The starting design was a nanobody set against a DUF3261 domain-containing protein from Pseudoxanthomonas.

Target sequence: MHRTCLPLLTCLLLSACQGASDPPSRPAGAAAAAAPTPAQRVTASMQAFQDARSFHAQMTLEGAHQSTTVLDFVAPDRYRVQMPIGTQVIIGNVLYLQSQGRTRKMPLPEGAVAQWRDPMRLQAGQANLQVSAQGRTVVEGIQAEQFLVRNGAGQQPVQFLYWIGPDGLPLQLRHQGVSQGQPYTMTVRYSRFNDPAIVIDTPIASE

Starting nanobody: QVQLQESGGGLVQPGGSLRLSCAASGTFFSMYRTGWYRQAPGKERELVASIGFLGIIKYAESVEGRFTISRDNVKNTLYLQMNSLKPEDTAMYYCRDGLFGSWGQGTQVTVSS

Predicted complex (target, then binder):
């Protein structure tokens, strides 16, 4: 712009010059946005999770018995689940059960896997979440924010730990339970969000 | 492939208690929403209680406060603690697998004086 302070006799291009404007001031009455509550932060993180195009999850049950389940997801409706009892591929409403070199094709009940993308039941009906922020932590080298989440409407509430990563997506969920008086821990670890290398092909059903 | 075995039903007086169990094999209750349903004679099967992936519970209004669902993820077993039983709770009770939608054979609960 040609607004220069080069007066011949005066520095009176001061309207151009001190282009040193005062620091920007906010209009009177503009409200600063309130910081989100812990519950709003967890809800927003779960909504971002539901919008992810793909992810990998590892679920580990630890205690007197130990097991691991692996889940891959590709939007809108492709899942691969590796469980101790075998591998399942789910595409839409179709289950492909892969066992012993054979693939059986069968219908999947409606809603059978819905909570894998909506574990807090936000889309199915707003959960009444009570959330406490527990501070920052590091999960396998990734900075995260840790939350204690309680969910229960007039019943014994269920509680679990939830870790949000720097991109707002979940890194980890953890739930504790008791079996025959002995504690166990169930941990879900998420990774590889929107990774195009995650591919779930439709299996070829065998006779 | 999925096997579901309900137990714990029986005859009880109004105000009594029963505890139902459902042992499962061929599926993992921890991964799927699963629950208890009931069917009274001449009526449709209805949800009583369900428990989800992270342990989030839903109850039918008619049983809330009296029934408690729980799950043992190590034993792969689902429970229903029924307290303050009423004659209208008389039904066949079924557990349902969340992955395949399979039903057990059911266990009868009869509440009469």
């Amino acid at each position: 712009m040609h607004r220069t302070c080069l007066p011949l006799l005066t520095c009176l291009l001061l309207s151009a010059c001190q282009g040193a404007s005062d620091p920007p001031s906010r209009p009177a009455g503009a409200a600063a946005a309130a910081a989100p509550t812990p519950a709003q932060r967890v809800t927003a993180s779960m909504q971002a999770f539901q919008d992810a195009r793909s992810f990998h999850a590892q679920m580990t049950l630890e205690g007197a018995h130990q097991s691991t389940t692996v889940l891959d997801f590709v939007a809108p409706d492709r899942y691969r689940v590796q469980m101790p009892i075998g591998t399942q591929v789910i595409i839409g409403n179709v289950l492909y059960l892969q066992s012993q070199g054979r693939t059986r094709k069968m219908p999947l009940p409606e809603g059978a896997v819905a909570q894998w993308r909506d574990p807090m039941r936000l889309q199915a009906g707003q959960a009444n979440l009570q959330v406490s922020a527990q501070g920052r932590t590091v999960v396998e080298g990734i900075q995260a924010e840790q939350f204690l989440v309680r969910n229960g409407a007039g019943q014994q509430p269920v509680q679990f730990l939830y870790w949000i990563g720097p991109d707002g997506l979940p890194l980890q969920l953890r739930h504790q339970g008791v079996s025959q008086g002995q504690p166990y821990t169930m941990t879900v670890r998420y990774s590889r969000f929107n990774d195009p290398a995650i591919v779930i092909d439709t299996p070829i059903a065998s006779e | 492939q999925v096997q579901l075995q309900e137990s714990g039903g029986g005859l009880v007086q109004p105000g009594g208690s029963l505890r139902l169990s459902c042992a499962a094999s061929g599926t993992f209750f921890s991964m799927y929403r699963t629950g208890w349903y009931r069917q009274a004679p001449g009526k449709e099967r209805e949800l009583v209680a369900s428990i989800g992936f992270l342990g989030i519970i839903k109850y039918a209004e008619s049983v809330e406060g009296r029934f408690t669902i729980s799950r043992d993820n190590v034993k792969n077993t689902l429970y229903l603690q029924m307290n303050s039983l009423k004659p209208e709770d008389t039904a066949m009770y079924y557990c349902r697998d969340g992955l395949f939608g399979s039903w057990g054979q059911g266990t009868q609960v009869t509440v009469s004086s």

Residues are numbered sequentially along each chain, without an antibody numbering scheme. All structures and effects described here were computed, and none was checked by experiment.

The nanobody used all three CDR loops. In CDR1, F28 and M31 lay on the target's M83 and M59, while M31 and Y32 met the target's helical W116. In CDR2, L54 rested on the target's P119, F160 and L173, with F53 and I56 covering nearby surface. In CDR3, F100 leaned on the target's L95 and M106. Framework residues 72 to 75 reached the target's S179, Q180 and Y184, and the binder's R33 and K58 sat near a like charge, the target's R121.

The first mutant combined G52L, F53M and I56V in CDR2 with G101I in CDR3, and was predicted to diminish binding sharply. F53 had touched the target's M59, Q115 and V188, and I56 its M120 and R121, while both glycines had made little or no contact. Bulk in place of glycine may have strained the loops, but the mutant could not be placed reliably, so the cause stayed open.

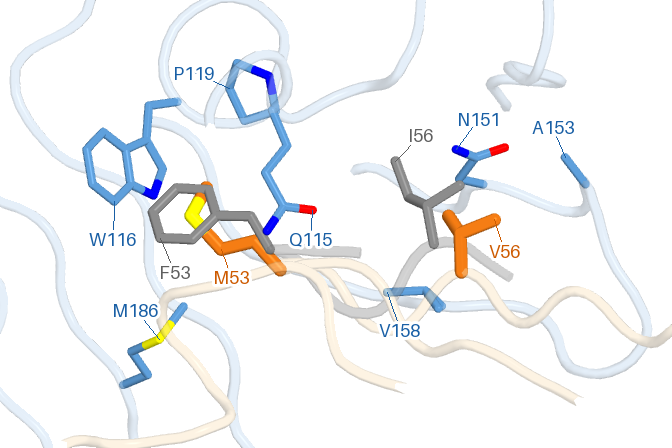
F53M and I56V near the target's Q115, P119 and V158, with old side chains gray, new ones orange and target residues blue, as in all close-ups. Each close-up shows one of several predicted models, with close polar atoms joined by dashes; the description keeps to bonds found in a majority of the models.

The single CDR3 replacement L99F came out far behind the starting design in the prediction. Leucine had only grazed the target's Q88, L108, P109 and A112. With phenylalanine, no dependable binding geometry emerged, leaving no contacts to explain the loss.

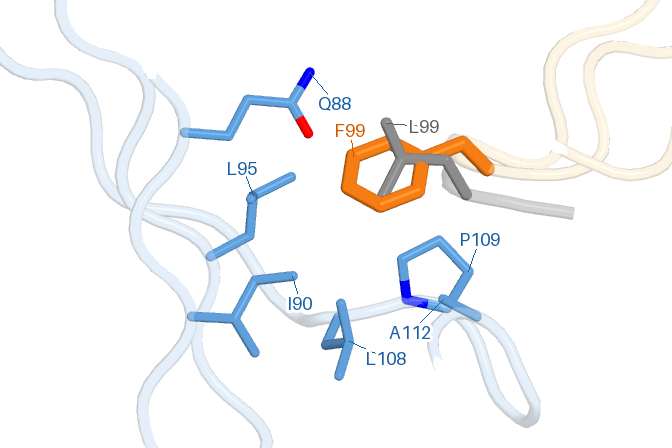
L99F beside the target's Q88, I90, L108 and A112.

Pairing F28L in CDR1 with I57T in CDR2 was predicted to boost binding greatly. Leucine kept the ring's contact with the target's M83, while threonine gave up a faint touch on its V158. Elsewhere, the binder's Y32 gained the target's V113, and the binder's V74 gained L61. A smaller residue at 28 may have let the nanobody settle better, though neither replacement was tested alone. This became the best design so far.

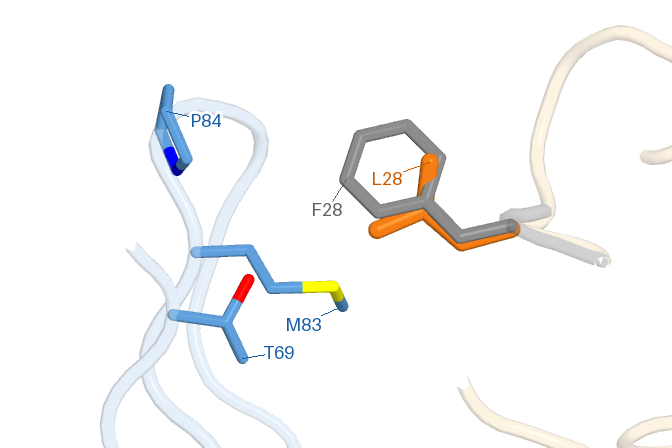
F28L with the target's T69, M83 and P84.

On that background, S30T, G55D, G98D and F100W together were expected to make a weaker binder. D55 formed hydrogen bonds to the target's H175 and Y184, and W100 kept the target's M106 while trading L95 for L97. T30 and D98 offered almost no contact. The nanobody shifted, and its F53 left the target's M59. New hydrogen bonds evidently did not guarantee a better complex.

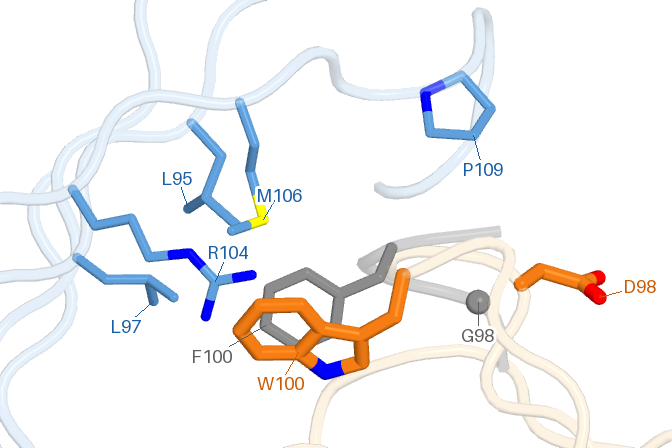
F100W and G98D near the target's L95, L97, M106 and P109.

A mutant carrying S30A and Y32W in CDR1, plus R96Y and G98L in CDR3, was predicted to destabilize the complex severely. A30 stayed peripheral, Y96 met the target's P109, and L98 reached its A112 and W116. However, W32 lacked tyrosine's hydrogen bond to the target's Q88. The nanobody also moved, pulling its L28 off the target's M83 and its M31 off W116. The added bulk seemed to cost established contacts.

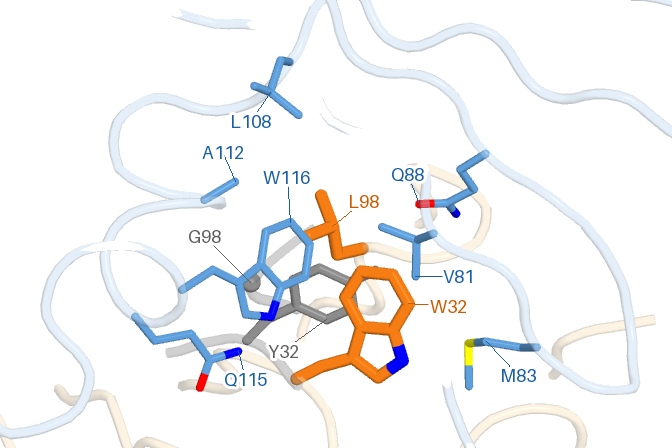
Y32W and G98L among the target's V81, Q88, A112 and W116.

S30D, alone in CDR1, was expected to give a much weaker binder. Serine had brushed the target's M186, and aspartate brushed both that residue and L61. A carboxylate is costly to strip of water, and these nonpolar neighbors probably offered little in return. The binder's N73 also lost a backbone hydrogen bond to the target's Y184, and the binder's V74 slipped off L61.

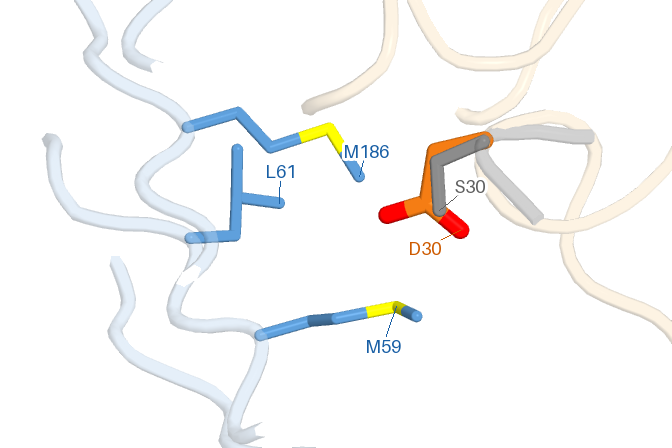
S30D next to the target's M59, L61 and M186.

G55V in CDR2 came out ahead in the prediction. Glycine had scarcely reached the target's V158, whereas valine packed against both V158 and H175. Since this was the only replacement, the gain belonged to it, most likely because a compact nonpolar side chain covered open strand surface. The mutant became the best design so far.

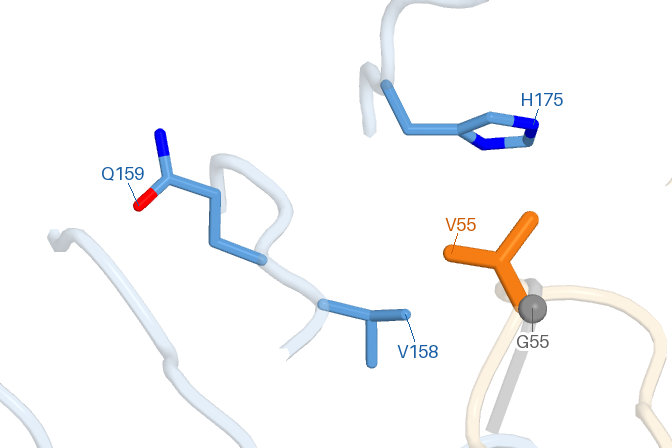
G55V against the target's V158, Q159 and H175.

Introducing Y32M in CDR1 and L54M in CDR2 left predicted binding about the same. M54 covered the target's P119, F160 and L173, just as leucine had. M32 held the target's V113 and W116 but lost the hydrogen bond to Q88, which the binder's T27 picked up. Methionine appeared to be an adequate nonpolar substitute, but neither replacement was kept.

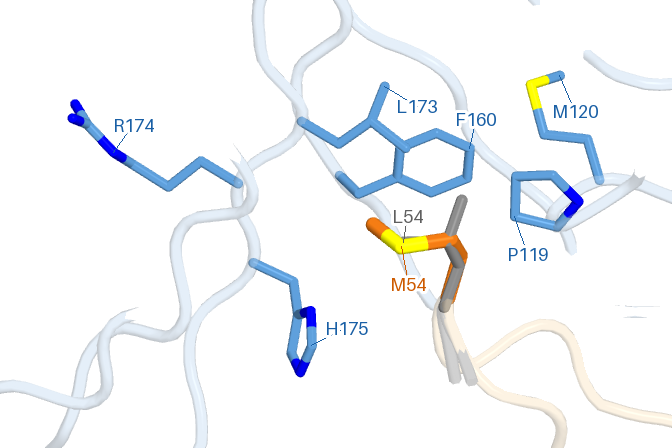
L54M with the target's P119, F160 and L173.

R33K in CDR1 with K58P in CDR2 was predicted to diminish binding heavily. Lysine at 33 remained near the target's positive R121 but lost arginine's packing against it. Proline removed the like charge at 58, yet the binder's V55 came off the target's H175, and the binder's I56 came off M120. Proline restricts the backbone and may have distorted CDR2, although the two effects could not be separated.

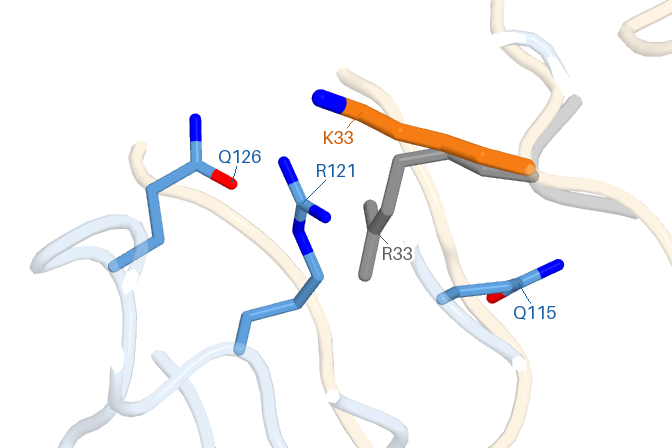
R33K near the target's Q115, R121 and Q126.

The next mutant joined T34M, G52N, L54I and L99F, spanning all three loops, and was predicted to stabilize the complex. M34, like threonine, made no lasting contact. N52 added a hydrogen bond to the backbone of the target's P119, and I54 preserved leucine's partners. Where L99 had by now been touching the target's L95 and L108, F99 spread across I90, L108, A112, V113 and W116. The binder's Y32 lost its hold on the target's Q88, V113 and W116.

L99F had fared badly alone in the starting design, so its value apparently depended on the surrounding residues. No replacement could take sole credit, and all four were carried into the new best design so far.

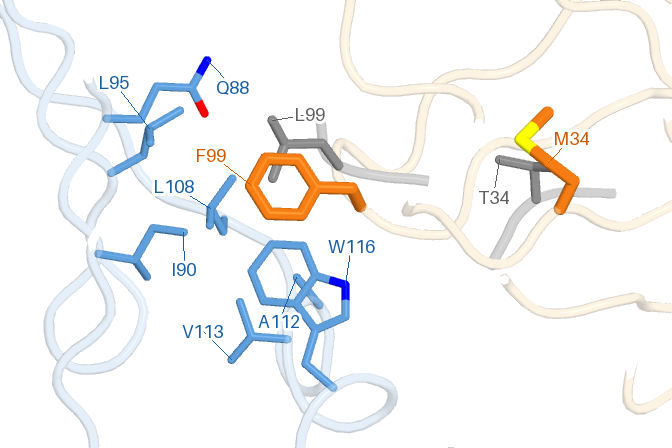
L99F and T34M, shown with the target's I90, L108, V113 and W116.

V55G, I56G and K58E in CDR2, together with F100L in CDR3, fell behind in the prediction. E58 turned a like-charge pairing into a salt bridge with the target's R121. However, the glycines surrendered packing on the target's M120, R121, N151, V158, F160 and H175, and L100 only skimmed the ring's former partners. The binder's T57 also lost a backbone hydrogen bond it had acquired with the target's N151. The salt bridge seemingly could not repay so much lost contact.

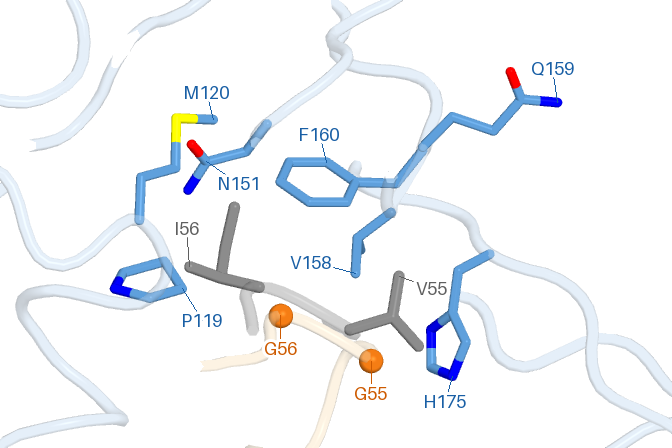
I56G and V55G opposite the target's M120, V158, F160 and H175.

Y32S in CDR1 and F53I in CDR2 made no appreciable difference to predicted binding. Y32 was now barely grazing the target's Q115, so serine had little to lose. I53 kept the target's P119 while releasing Q115 and W116, suggesting that the ring was dispensable here. The best design so far stayed unchanged.

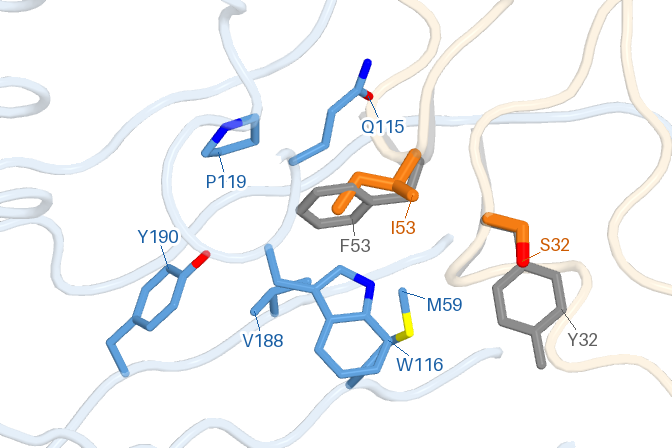
F53I and Y32S near the target's Q115, W116 and P119.

With F100I alone, the prediction was again roughly level. Phenylalanine had covered the target's L95, M106 and L108, while isoleucine retained only M106. The extra reach of this CDR3 ring apparently counted for little, but the replacement offered no advantage and was dropped.

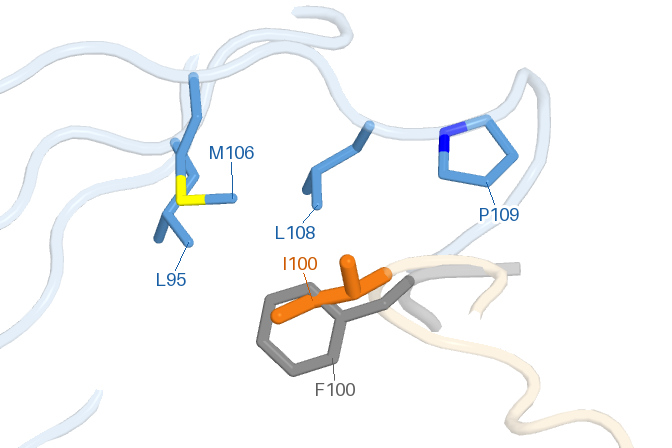
F100I beside the target's L95, M106 and L108.

Y32T combined with F100L was expected to bind about as well as the best design so far. T32 grazed the target's Q115 as tyrosine had, and L100 only lightly touched its L95, M106, L108 and P109. Neither was retained. Because F100L was tolerated here, the earlier loss in the mutant containing it more probably arose in CDR2.

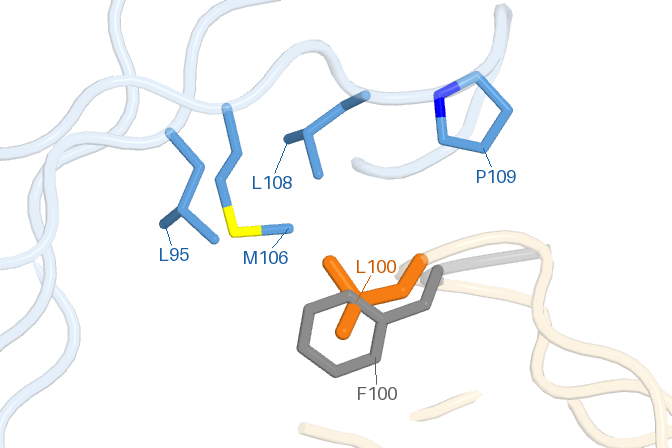
F100L with the target's L95, M106, L108 and P109.

A mutant with F53L and I56N in CDR2, and F99H and F100Q in CDR3, was predicted to destabilize the complex drastically. It yielded no trustworthy arrangement on the target, so its contacts could not be read. The original residues at 56, 99 and 100 had all covered largely nonpolar target surface, and making them polar together plausibly removed too much hydrophobic contact.

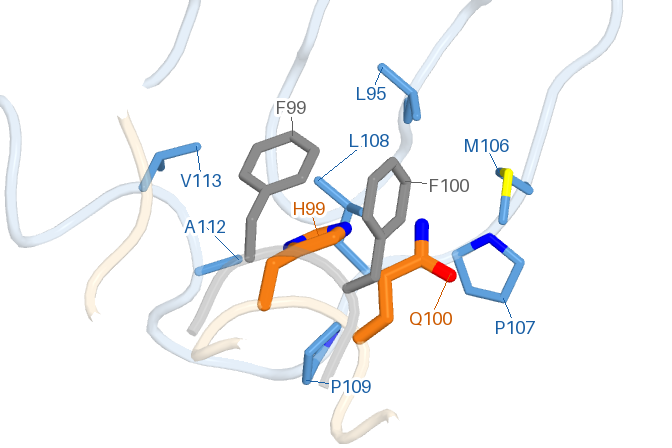
F99H and F100Q, laid onto the earlier design's pose, near the target's L95, M106, L108 and V113.

M31F in CDR1 came out neither ahead nor behind in the prediction. Phenylalanine kept the target's M59 and T69 and the backbone hydrogen bond to W116, but lost methionine's packing on L71 and W116. The site seemed to accept a ring without rewarding it, and methionine stayed.

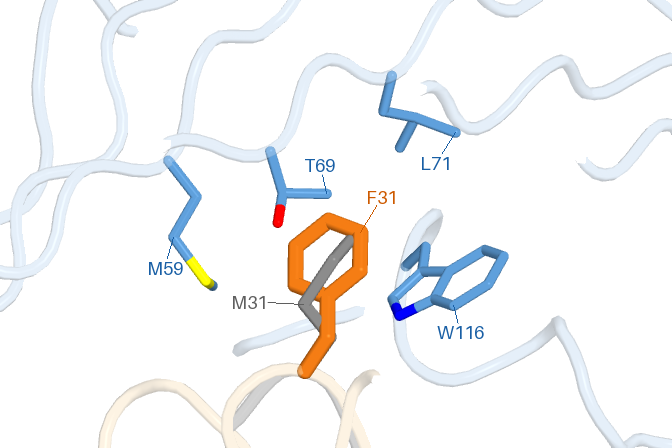
M31F among the target's M59, T69, L71 and W116.

S30R in CDR1, with S50G, F53V and Y59L in CDR2, also left predicted binding essentially unchanged and was not adopted. R30 kept serine's contact with the target's M186, added L61 and hydrogen-bonded to S67. V53 retained only the target's P119, and binder positions 50 and 59 stayed out of contact. Unlike aspartate, arginine could perhaps lay its long stem on nonpolar surface while holding its charge clear.

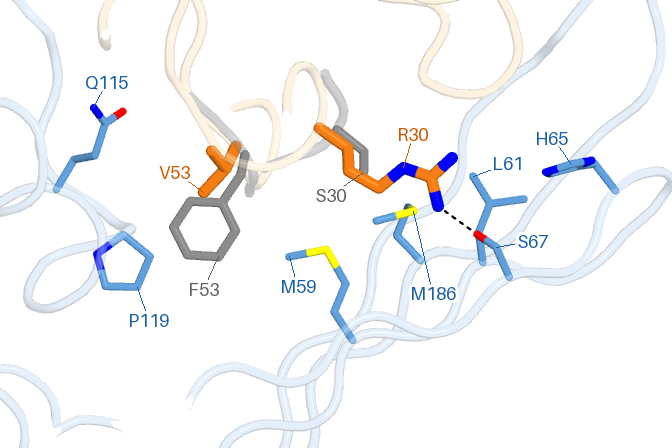
F53V and S30R with the target's L61, S67, P119 and M186.

The best design overall therefore carried F28L, T34M, G52N, L54I, G55V, I57T and L99F. It had a confidently modelled interface and was expected to be a much stronger binder than the start.

Final nanobody: QVQLQESGGGLVQPGGSLRLSCAASGTLFSMYRMGWYRQAPGKERELVASINFIVITKYAESVEGRFTISRDNVKNTLYLQMNSLKPEDTAMYYCRDGFFGSWGQGTQVTVSS

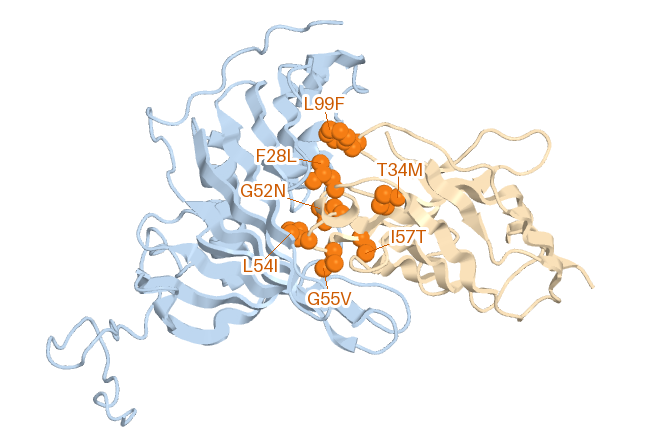
The whole final complex, with the target pale blue, the binder pale orange and side chains that differ from the start as orange spheres.

For this target, the predictions favored broad nonpolar coverage, supported by hydrogen bonds. In CDR2, that meant aliphatic side chains at 54, 55 and 56 over the target's P119, M120, V158, F160, L173 and H175, with valine at 55 the one individually demonstrated gain. Small polar residues at 52 and 57 bonded to the target's P119 backbone and N151. In CDR1, the favored design put leucine at 28 on the target's V81 and M83, and methionine or phenylalanine at 31 on its M59 and T69. In CDR3, phenylalanine at 99 lay against the target's helix, though it succeeded only alongside other replacements. Framework residues 71 to 75 held the target's surface around S179 and Y184.

Binder positions 53 and 100 accepted smaller nonpolar residues, and 32 tolerated several kinds. The predictions argued most directly against aspartate at 30. From combined replacements, they also cautioned against proline at 58, glycines at 55 and 56, polar residues at 56, 99 and 100, and added bulk that displaced the nanobody from its existing contacts.